The target is a cupin domain-containing protein from Cellulomonas.

Target sequence: MVDDTFGAMACWLDPGTRTSPDEHNQRELVIVQDGAGTIESDGVVELLAAGDVLLIERGHPHVLEASATGLTWLSVYWPRVEVPA

Starting nanobody, numbered sequentially along the chain: QVKLEESGGGSVQTGGSLRLTCAASGRTSSIEAMGWFRQAPGKEREFVSGISWDGHLTGYADSVKGRFTISRDNAKNTVDLQMNSLKPEDTAIYYCAAAERPGLLYDPERYDYWGQGTQVTVSS

The predicted pose of the binder on its target:
């Protein structure tokens, strides 16, 4: 039986800070809700602003960084429980 | 090896507040994140809240957003969960967890160490 459910998490990142590098065998949709920042994935840096939606593919390393105003987003990911690689 | 000990559970009425504390000991320098999960009778364990070890990233399940606040005390190797506006559906065993690798705070498979759990009961 395949787990078809989504997981969701509301996230807050302090101004001027960055996440630890993250990588997972789940797809993740990042829906930016407030603030601004960047995401670095596969050596490419993209700007993030409120209202932006970004898909992170399975296994792609990524780092988010908040601007001076902080960064708030909703992560929606699937499958809810990560399948081992 | 990391050991986790929860405290602060108990019984309250709807609308009440509780504060849970998780104390980490042992090789705490290896911890990258800590989180709280809960399990109600007959239900699967679910994510409640998580925090990066540096304290700058926090995450919350949608069901607790705005009511619960996770925080970290750098000096004490503790993580607290302040739970306000409690509802009967918040009744569960709450587990503290710690992860040695970065990853989604939500994913229980990413957590390497687990506490024994503390009961929270919210009466109507």
């Amino acid at each position: 039986m395949v787990d078809d459910t989504f997981g969701a998490m509301a996230c807050w990142l302090d101004p001027g800070t960055r996440t630890s590098p993250d990588e997972h065998n789940q797809r993740e949709l990042v829906i930016v809700q407030d603030g601004a920042g960047t995401i670095e994935s596969d050596g490419v840096v993209e700007l993030l602003a409120a209202g932006d939606v970004l898909l992170i593919e399975r296994g792609h390393p990524h780092v988010l960084e908040a601007s001076a105003t902080g960064l708030t987003w909703l992560s929606v990911y699937w499958p809810r429980v990560e399948v081992p690689a | 090896q990391v050991k986790l000990e929860e405290s602060g559970g108990g019984s309250v009425q709807t609308g009440g507040s509780l504060r849970l504390t998780c104390a980490a000991s042992g090789r705490t320098s290896s911890i990258e994140a800590m989180g709280w999960f809960r399990q109600a009778p007959g239900k699967e364990r679910e994510f409640v809240s998580g925090i990066s070890w540096d304290g700058h990233l926090t995450g919350y399940a949608d069901s607790v957003k705005g009511r619960f606040t996770i925080s970290r005390d750098n000096a004490k190797n503790t993580v607290d969960l302040q739970m306000n506006s409690l509802k009967p559906e918040d009744t569960a065993i709450y587990y503290c967890a710690a992860a040695e690798r970065p990853g989604l705070l939500y994913d229980p498979e990413r957590y390497d160490y687990w506490g024994q759990g503390t009961q929270v009961t919210v009466s109507s």

All structures and binding outcomes here are computed predictions, not measurements.

The first design combines Ile31Leu, Glu32Asp and Met34Val in CDR1 with Tyr106Trp in CDR3. Ile31 and Met34 have no steady target contact, Glu32 grazes target Ser20, and Tyr106 rests against target Gly7, Met9, Tyr77 and Arg80. The calculation favors this design, and all four mutations carry forward. Trp106 lies against target Met9, Glu28, Ser75 and Tyr77 and hydrogen-bonds to Gln26, while Asp32 hydrogen-bonds to Ser20. Leu31 and Val34 stay clear. Elsewhere, binder Asp62 gains a backbone hydrogen bond with target Ala8, and binder Arg110 loses its salt bridges. The broad indole and the new hydrogen bonds plausibly help, but no single mutation can take the credit.

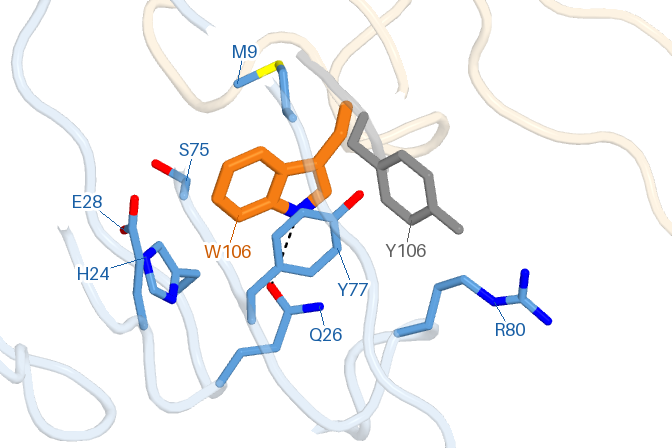
Tyr106Trp near target Met9, Gln26, Glu28 and Tyr77, with the old side chain gray, the new one orange and target residues blue. The close-ups each come from a single predicted structure, whose polar contacts are dashed; the discussion ignores those that don't recur across predictions.

The next design makes Asp32Tyr, His56Arg, Arg101Lys and Trp106Phe. Asp32 and Trp106 hold the contacts just described, His56 in CDR2 hydrogen-bonds to target Asp14 and touches Thr17, and Arg101 has no steady partner. The design is strongly disfavored, and no reliable complex is predicted. Three interacting side chains change at once, so the cause is unclear, although phenylalanine cannot supply the indole's hydrogen bond.

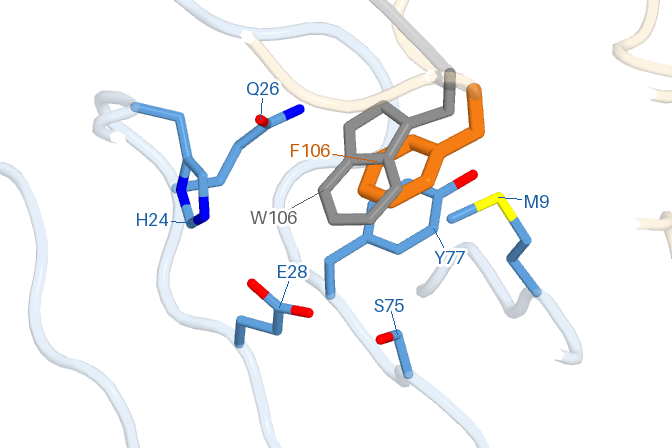
Trp106Phe near target Met9, Gln26, Glu28 and Tyr77.

Gly103Met adds a side chain where CDR3 brushes target Ser20, Pro21 and Asp22. The calculation favors it, making this the best design so far. Met103 itself only skims Pro21 and Asp22. Binder Glu44 and Arg110 regain salt bridges with target Arg80 and Glu82, respectively, while the Asp62 backbone bond is lost. The benefit may be indirect, since replacing glycine restricts a loop's flexibility.

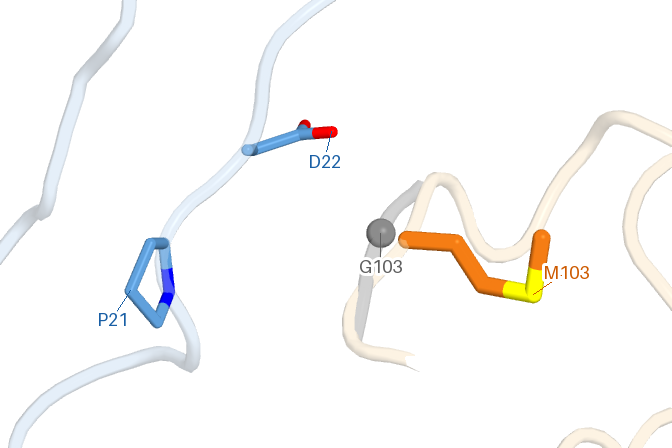
Gly103Met beside target Pro21 and Asp22.

Gly55Met, Gly59Leu, Leu104Ile and Leu105Phe come together. Gly55 lightly touches target Asp14, and Gly59 sits close to the target strand at Met9, Ala10 and Cys11. Leu104 contacts target Asp22 and His24, and Leu105 contacts Met9. This combination is heavily disfavored, leaving no trustworthy model of the complex. Added bulk at either glycine or beside Met9 could crowd the interface, but these effects cannot be separated.

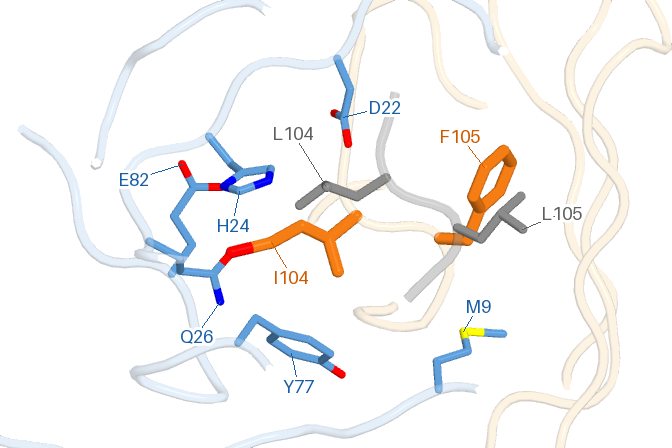
Leu104Ile and Leu105Phe near target Met9, Asp22 and His24.

Another design pairs Leu57Tyr with Gly59Asp. Leu57 in CDR2 nestles against target Leu13, Thr19 and Trp73, and Gly59 borders the strand at Met9 to Cys11. The calculation strongly disfavors the pair and finds no convincing placement. Both mutations bring polar groups toward largely nonpolar surfaces, so either could be responsible.

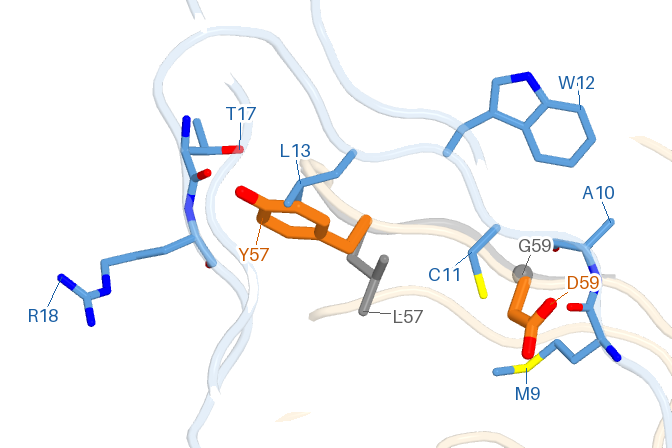
Leu57Tyr and Gly59Asp laid onto the earlier design's pose, near target Met9, Cys11 and Leu13.

Pro102Gly removes a CDR3 ring that leans on target Pro21. The calculation is about indifferent, and proline stays. Gly102 has no steady target contact, which suggests that this small patch contributes little to predicted binding.

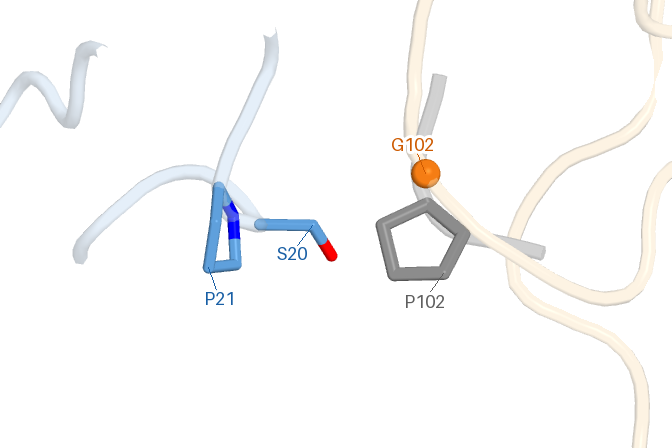
Pro102Gly beside target Ser20 and Pro21.

Leu104Glu puts a charge in place of the leucine that touches target Asp22 and His24. The design is neither favored nor disfavored, so it is not kept. Glu104 retains both contacts, makes a backbone hydrogen bond to Asp22 and hydrogen-bonds to target His62. It also approaches the negative charges of target Asp22 and Glu28, and that repulsion may cancel the new bonds.

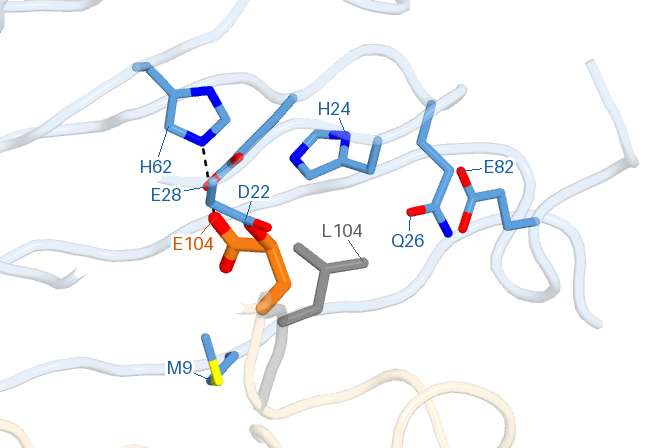
Leu104Glu among target Asp22, His24, Glu28 and His62.

The following design carries Leu57Ile, Thr58Tyr, Gly59Lys and Pro102Asn. Leu57 occupies the target's Leu13, Thr19 and Trp73 patch, Thr58 pairs its backbone with target Trp12, Gly59 lies along the same strand, and Pro102 meets target Pro21. It is sharply disfavored, with no dependable binding mode. Since Pro102 has proved replaceable by glycine, suspicion falls mainly on the three consecutive CDR2 mutations, which could disturb the strand pairing.

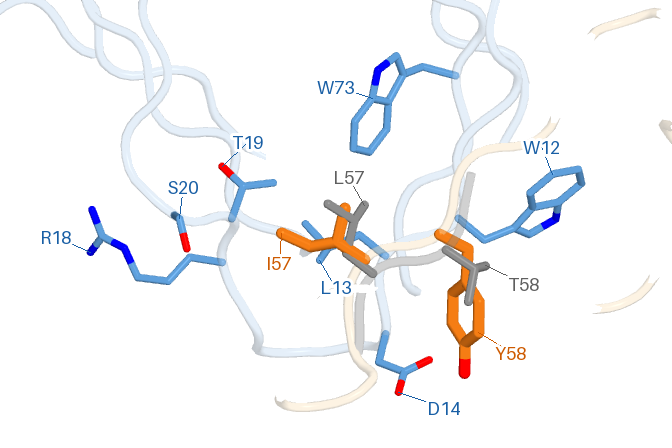
Leu57Ile and Thr58Tyr laid onto the earlier design's pose, near target Trp12, Leu13, Thr19 and Trp73.

Leu57Val, on its own, shortens the side chain that reaches target Leu13, Thr19 and Trp73. The calculation disfavors it by a wide margin. Val57 keeps only Thr19, and binder Glu44 now lies near the like charge of target Asp3. Valine is hydrophobic too, but it branches close to the backbone and apparently cannot reach Leu13 and Trp73.

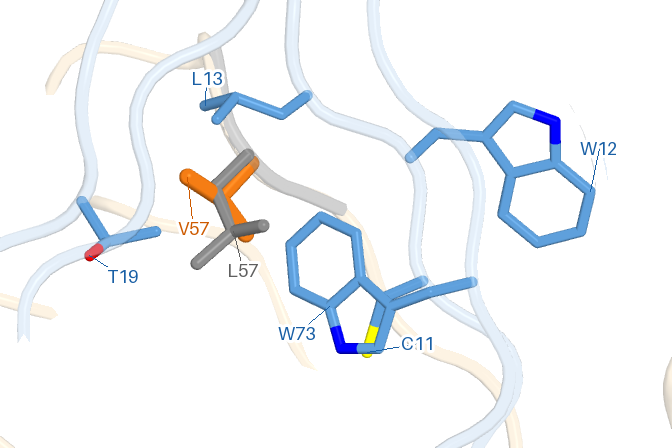
Leu57Val facing target Leu13, Thr19 and Trp73.

Met103Asn and Leu104Pro change neighbors in CDR3. Met103 skims target Pro21 and Asp22, while Leu104 rests on Asp22 and His24. The pair is favored by the calculation, and both mutations enter the best design so far. Asn103 makes the same faint contacts, Pro104 keeps His24, and binder Asp62 recovers its backbone bond with target Ala8. The side-chain contacts do not explain the gain. Proline may hold the loop in a suitable shape, but its effect is not isolated from that of asparagine.

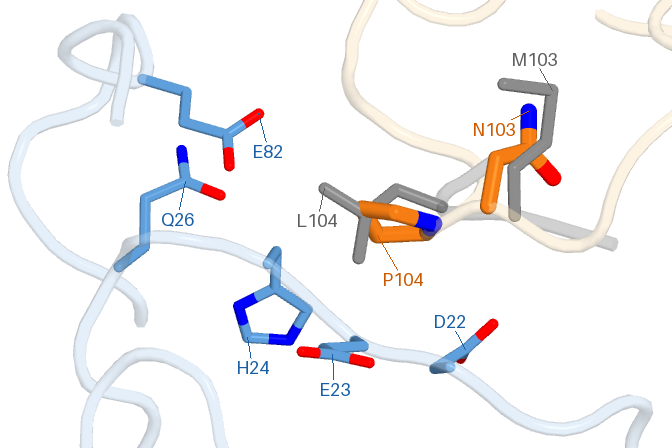
Met103Asn and Leu104Pro near target Asp22, Glu23 and His24.

Leu57Phe offers an aromatic ring in place of the leucine touching target Leu13, Thr19 and Trp73. The computed result is essentially unchanged, and leucine remains. Phe57 preserves all three contacts and adds target Cys11. The patch seems to accept a larger nonpolar group without rewarding it.

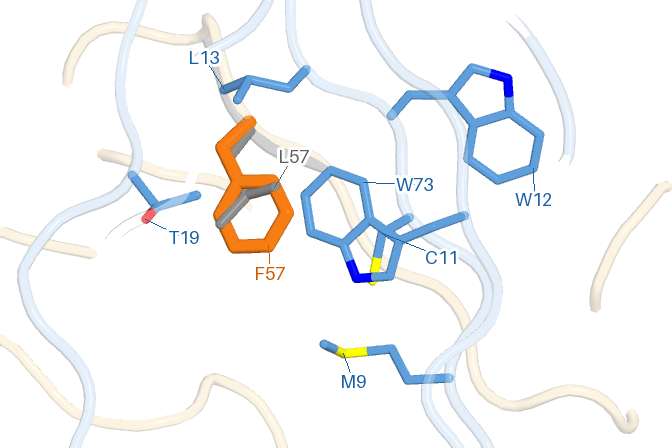
Leu57Phe against target Cys11, Leu13, Thr19 and Trp73.

Arg110Lys alters a CDR3 residue that forms a salt bridge with target Glu82 and a hydrogen bond to the backbone of target Glu23. The calculation has no real preference, so arginine is retained. Lys110 keeps the salt bridge and gives up the hydrogen bond, suggesting that the latter is dispensable.

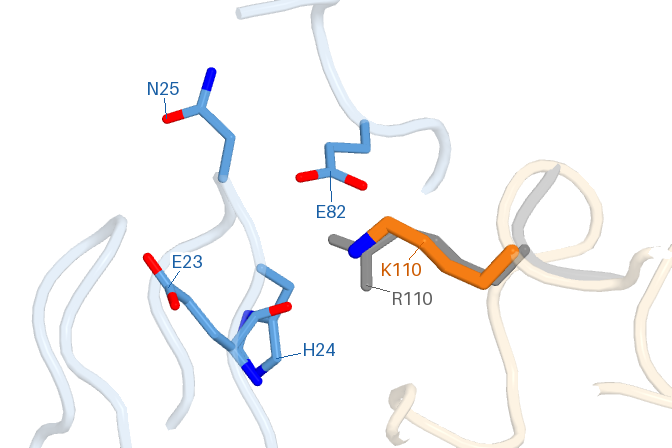
Arg110Lys near target Glu23 and Glu82.

Asp32Asn accompanies Leu57Ser in the next design. Asp32 hydrogen-bonds to target Ser20, and Leu57 covers target Leu13, Thr19 and Trp73. The calculation disfavors this design. Asn32 maintains the hydrogen bond, but Ser57 only grazes target Trp12, Leu13 and Thr19, and binder Tyr60 and Lys65 lose contact with Trp12. The lost nonpolar packing points to serine as the likelier cause.

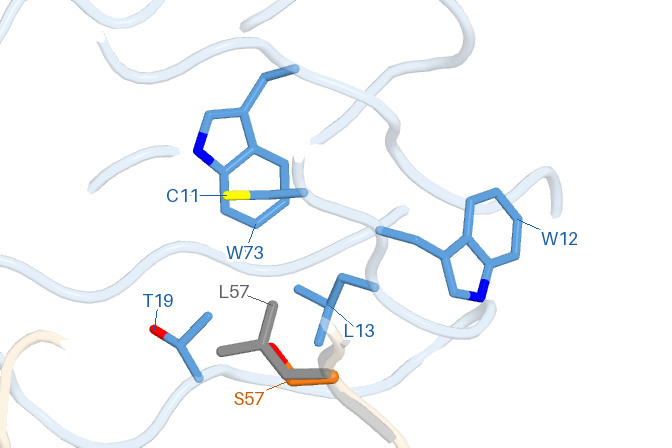
Leu57Ser near target Trp12, Leu13, Thr19 and Trp73.

His56Asn, Leu57Val, Asn103His and Trp106Tyr are made together. His56 bonds to target Asp14, Leu57 sits in its nonpolar patch, and Asn103 brushes target Pro21 and Asp22. Trp106 spans target Met9, His24, Gln26, Glu28 and Tyr77. The design is strongly disfavored. Asn56 keeps the backbone bond to Asp14 and finds hydrogen bonds to target Thr17 and the Arg18 backbone, while His103 remains peripheral. However, Val57 reaches only Thr19, and Tyr106 only Met9 and Tyr77. Valine alone has already caused a large drop, so the other mutations are hard to judge.

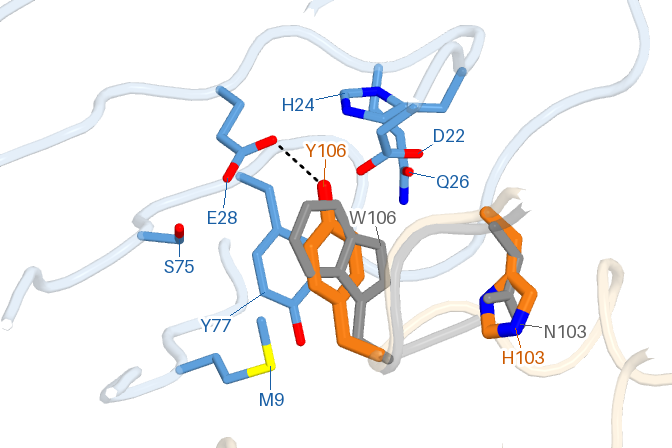
Trp106Tyr and Asn103His near target Met9, Asp22, Gln26 and Tyr77.

Leu57Ser now appears alone, again replacing the contact with target Leu13, Thr19 and Trp73. It is disfavored by the calculation. Ser57 makes just glancing contact with target Trp12 and Leu13, and binder Asp62 loses its backbone bond. A small polar group probably leaves the patch poorly covered. Yet serine costs less than valine did on an earlier design, so size cannot be the whole explanation.

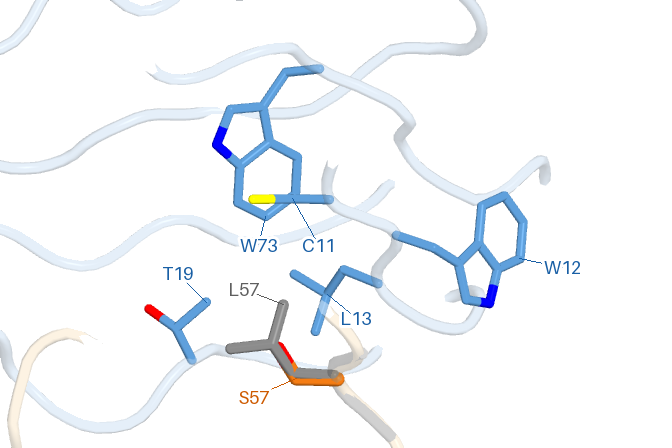
Leu57Ser facing target Trp12, Leu13 and Trp73.

Gly59Asp is the sole mutation in the next design, at the glycine lying beside target Met9, Ala10 and Cys11. The calculation strongly disfavors it and cannot place the nanobody reliably. Binder Thr58 and Tyr60, on either side, pair their backbones with this target strand, which likely leaves little room for a side chain, especially a charged one. This mutation could by itself account for the earlier result with Leu57Tyr, and crowding also fits the designs containing Leu59 or Lys59.

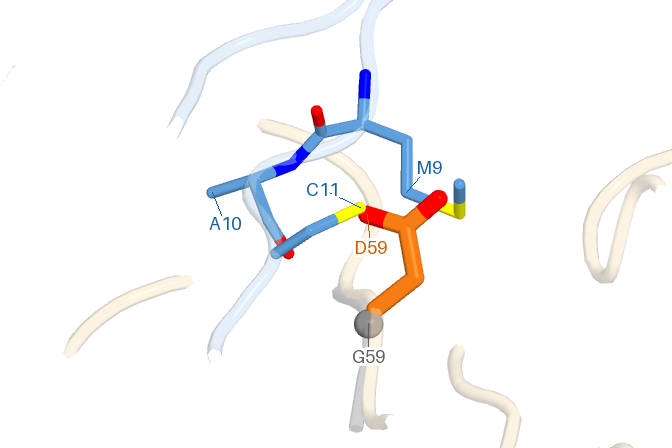
Gly59Asp laid onto the earlier design's pose, beside target Met9, Ala10 and Cys11.

Pro104Leu and Trp106Tyr restore two starting residues. Pro104 touches target His24, while Trp106 contacts target Met9, His24, Gln26, Glu28 and Tyr77 and hydrogen-bonds to Gln26. The reversion is disfavored. Leu104 still meets His24, but Tyr106 holds only Tyr77. Binder Asp107 and Glu109 form salt bridges with target Arg80, whereas binder Arg110 loses target Glu82. The new charge pairs apparently do not make up for the indole's coverage, though losing proline may also matter.

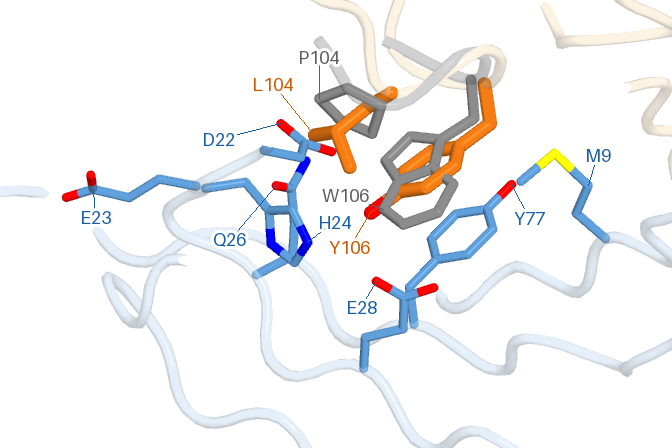
Trp106Tyr and Pro104Leu near target Met9, His24, Gln26 and Tyr77.

Leu57Tyr, Pro102Phe, Asn103His and Leu105Tyr introduce four aromatic rings. Leu57 contacts target Leu13, Thr19 and Trp73, Pro102 rests on target Ser20 and Pro21, Asn103 skims Pro21 and Asp22, and Leu105 touches Met9. The calculation heavily disfavors the set. Tyr57 touches the same residues as the tolerated phenylalanine, Tyr105 keeps Met9, and Phe102 and His103 make only faint contact. So little is lost that the contacts do not explain the size of the drop. Buried hydroxyl groups or a strained CDR3 are possibilities.

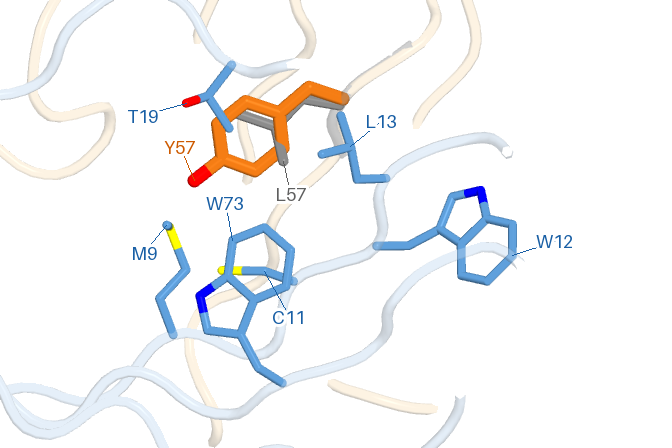
Leu57Tyr against target Cys11, Leu13, Thr19 and Trp73.

Gly55Thr, Leu57Asp, Asn103Asp and Pro104Met form another design. Gly55 brushes target Asp14, Leu57 lies against target Leu13, Thr19 and Trp73, Asn103 is near Pro21 and Asp22, and Pro104 meets His24. It is strongly disfavored, and no credible complex emerges. Asp57 would bring a charge into a nonpolar patch, and Asp103 would sit near the like charge of target Asp22. Either could contribute.

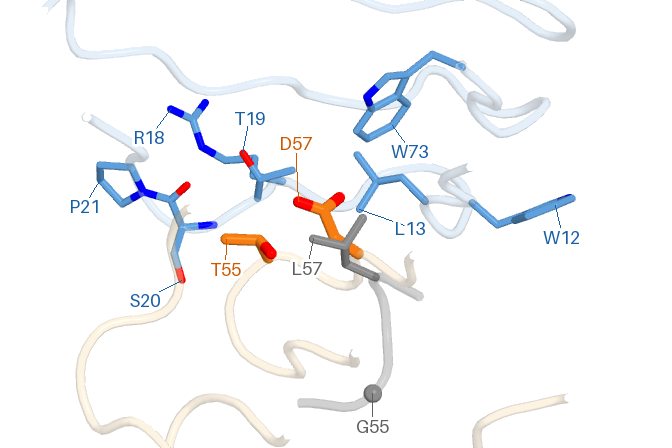
Leu57Asp and Gly55Thr laid onto the earlier design's pose, near target Leu13, Thr19 and Trp73.

The best design overall is the one produced by Met103Asn and Leu104Pro. Relative to the start, it carries Ile31Leu, Glu32Asp, Met34Val, Gly103Asn, Leu104Pro and Tyr106Trp. The calculation favors it strongly over the starting nanobody and predicts its interface with confidence.

Final sequence: QVKLEESGGGSVQTGGSLRLTCAASGRTSSLDAVGWFRQAPGKEREFVSGISWDGHLTGYADSVKGRFTISRDNAKNTVDLQMNSLKPEDTAIYYCAAAERPNPLWDPERYDYWGQGTQVTVSS

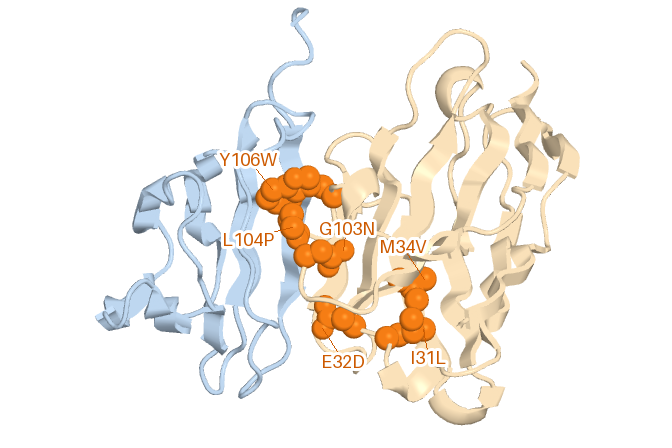
The whole final complex, with the target pale blue, the binder pale orange and side chains that differ from the start as orange spheres.

For this target, the predictions favor a binder that runs alongside the strand from Ala8 into the loop at Asp14. Binder His56, Thr58, Tyr60 and Asp62 make backbone hydrogen bonds there, with Tyr60 and Lys65 against target Trp12. Glycine is the preferred residue at binder position 59, since every design replacing it loses a reliable placement. Position 57 calls for a nonpolar side chain that reaches target Leu13 and Trp73, with leucine and phenylalanine about equal.

In CDR3, the favored designs use tryptophan at 106 to cover the surface around target Met9, Glu28 and Tyr77 and to hydrogen-bond to Gln26, although that position is never changed alone. Binder Leu105 and Phe47 add nonpolar contact with target Met9. Asn103 with Pro104 is the preferred pair beside the target loop from Pro21 to His24, and binder Asp32 supplies a hydrogen bond to target Ser20. There is more freedom at 102, which tolerates glycine, and at 110, where arginine or lysine can meet target Glu82.

The predictions argue against valine or serine at 57, adding a side chain at 59, particularly aspartate, and combinations that trade Trp106 for a smaller ring. They also offer no clear reward for extra hydrogen bonds that bring like charges together, as glutamate does at 104.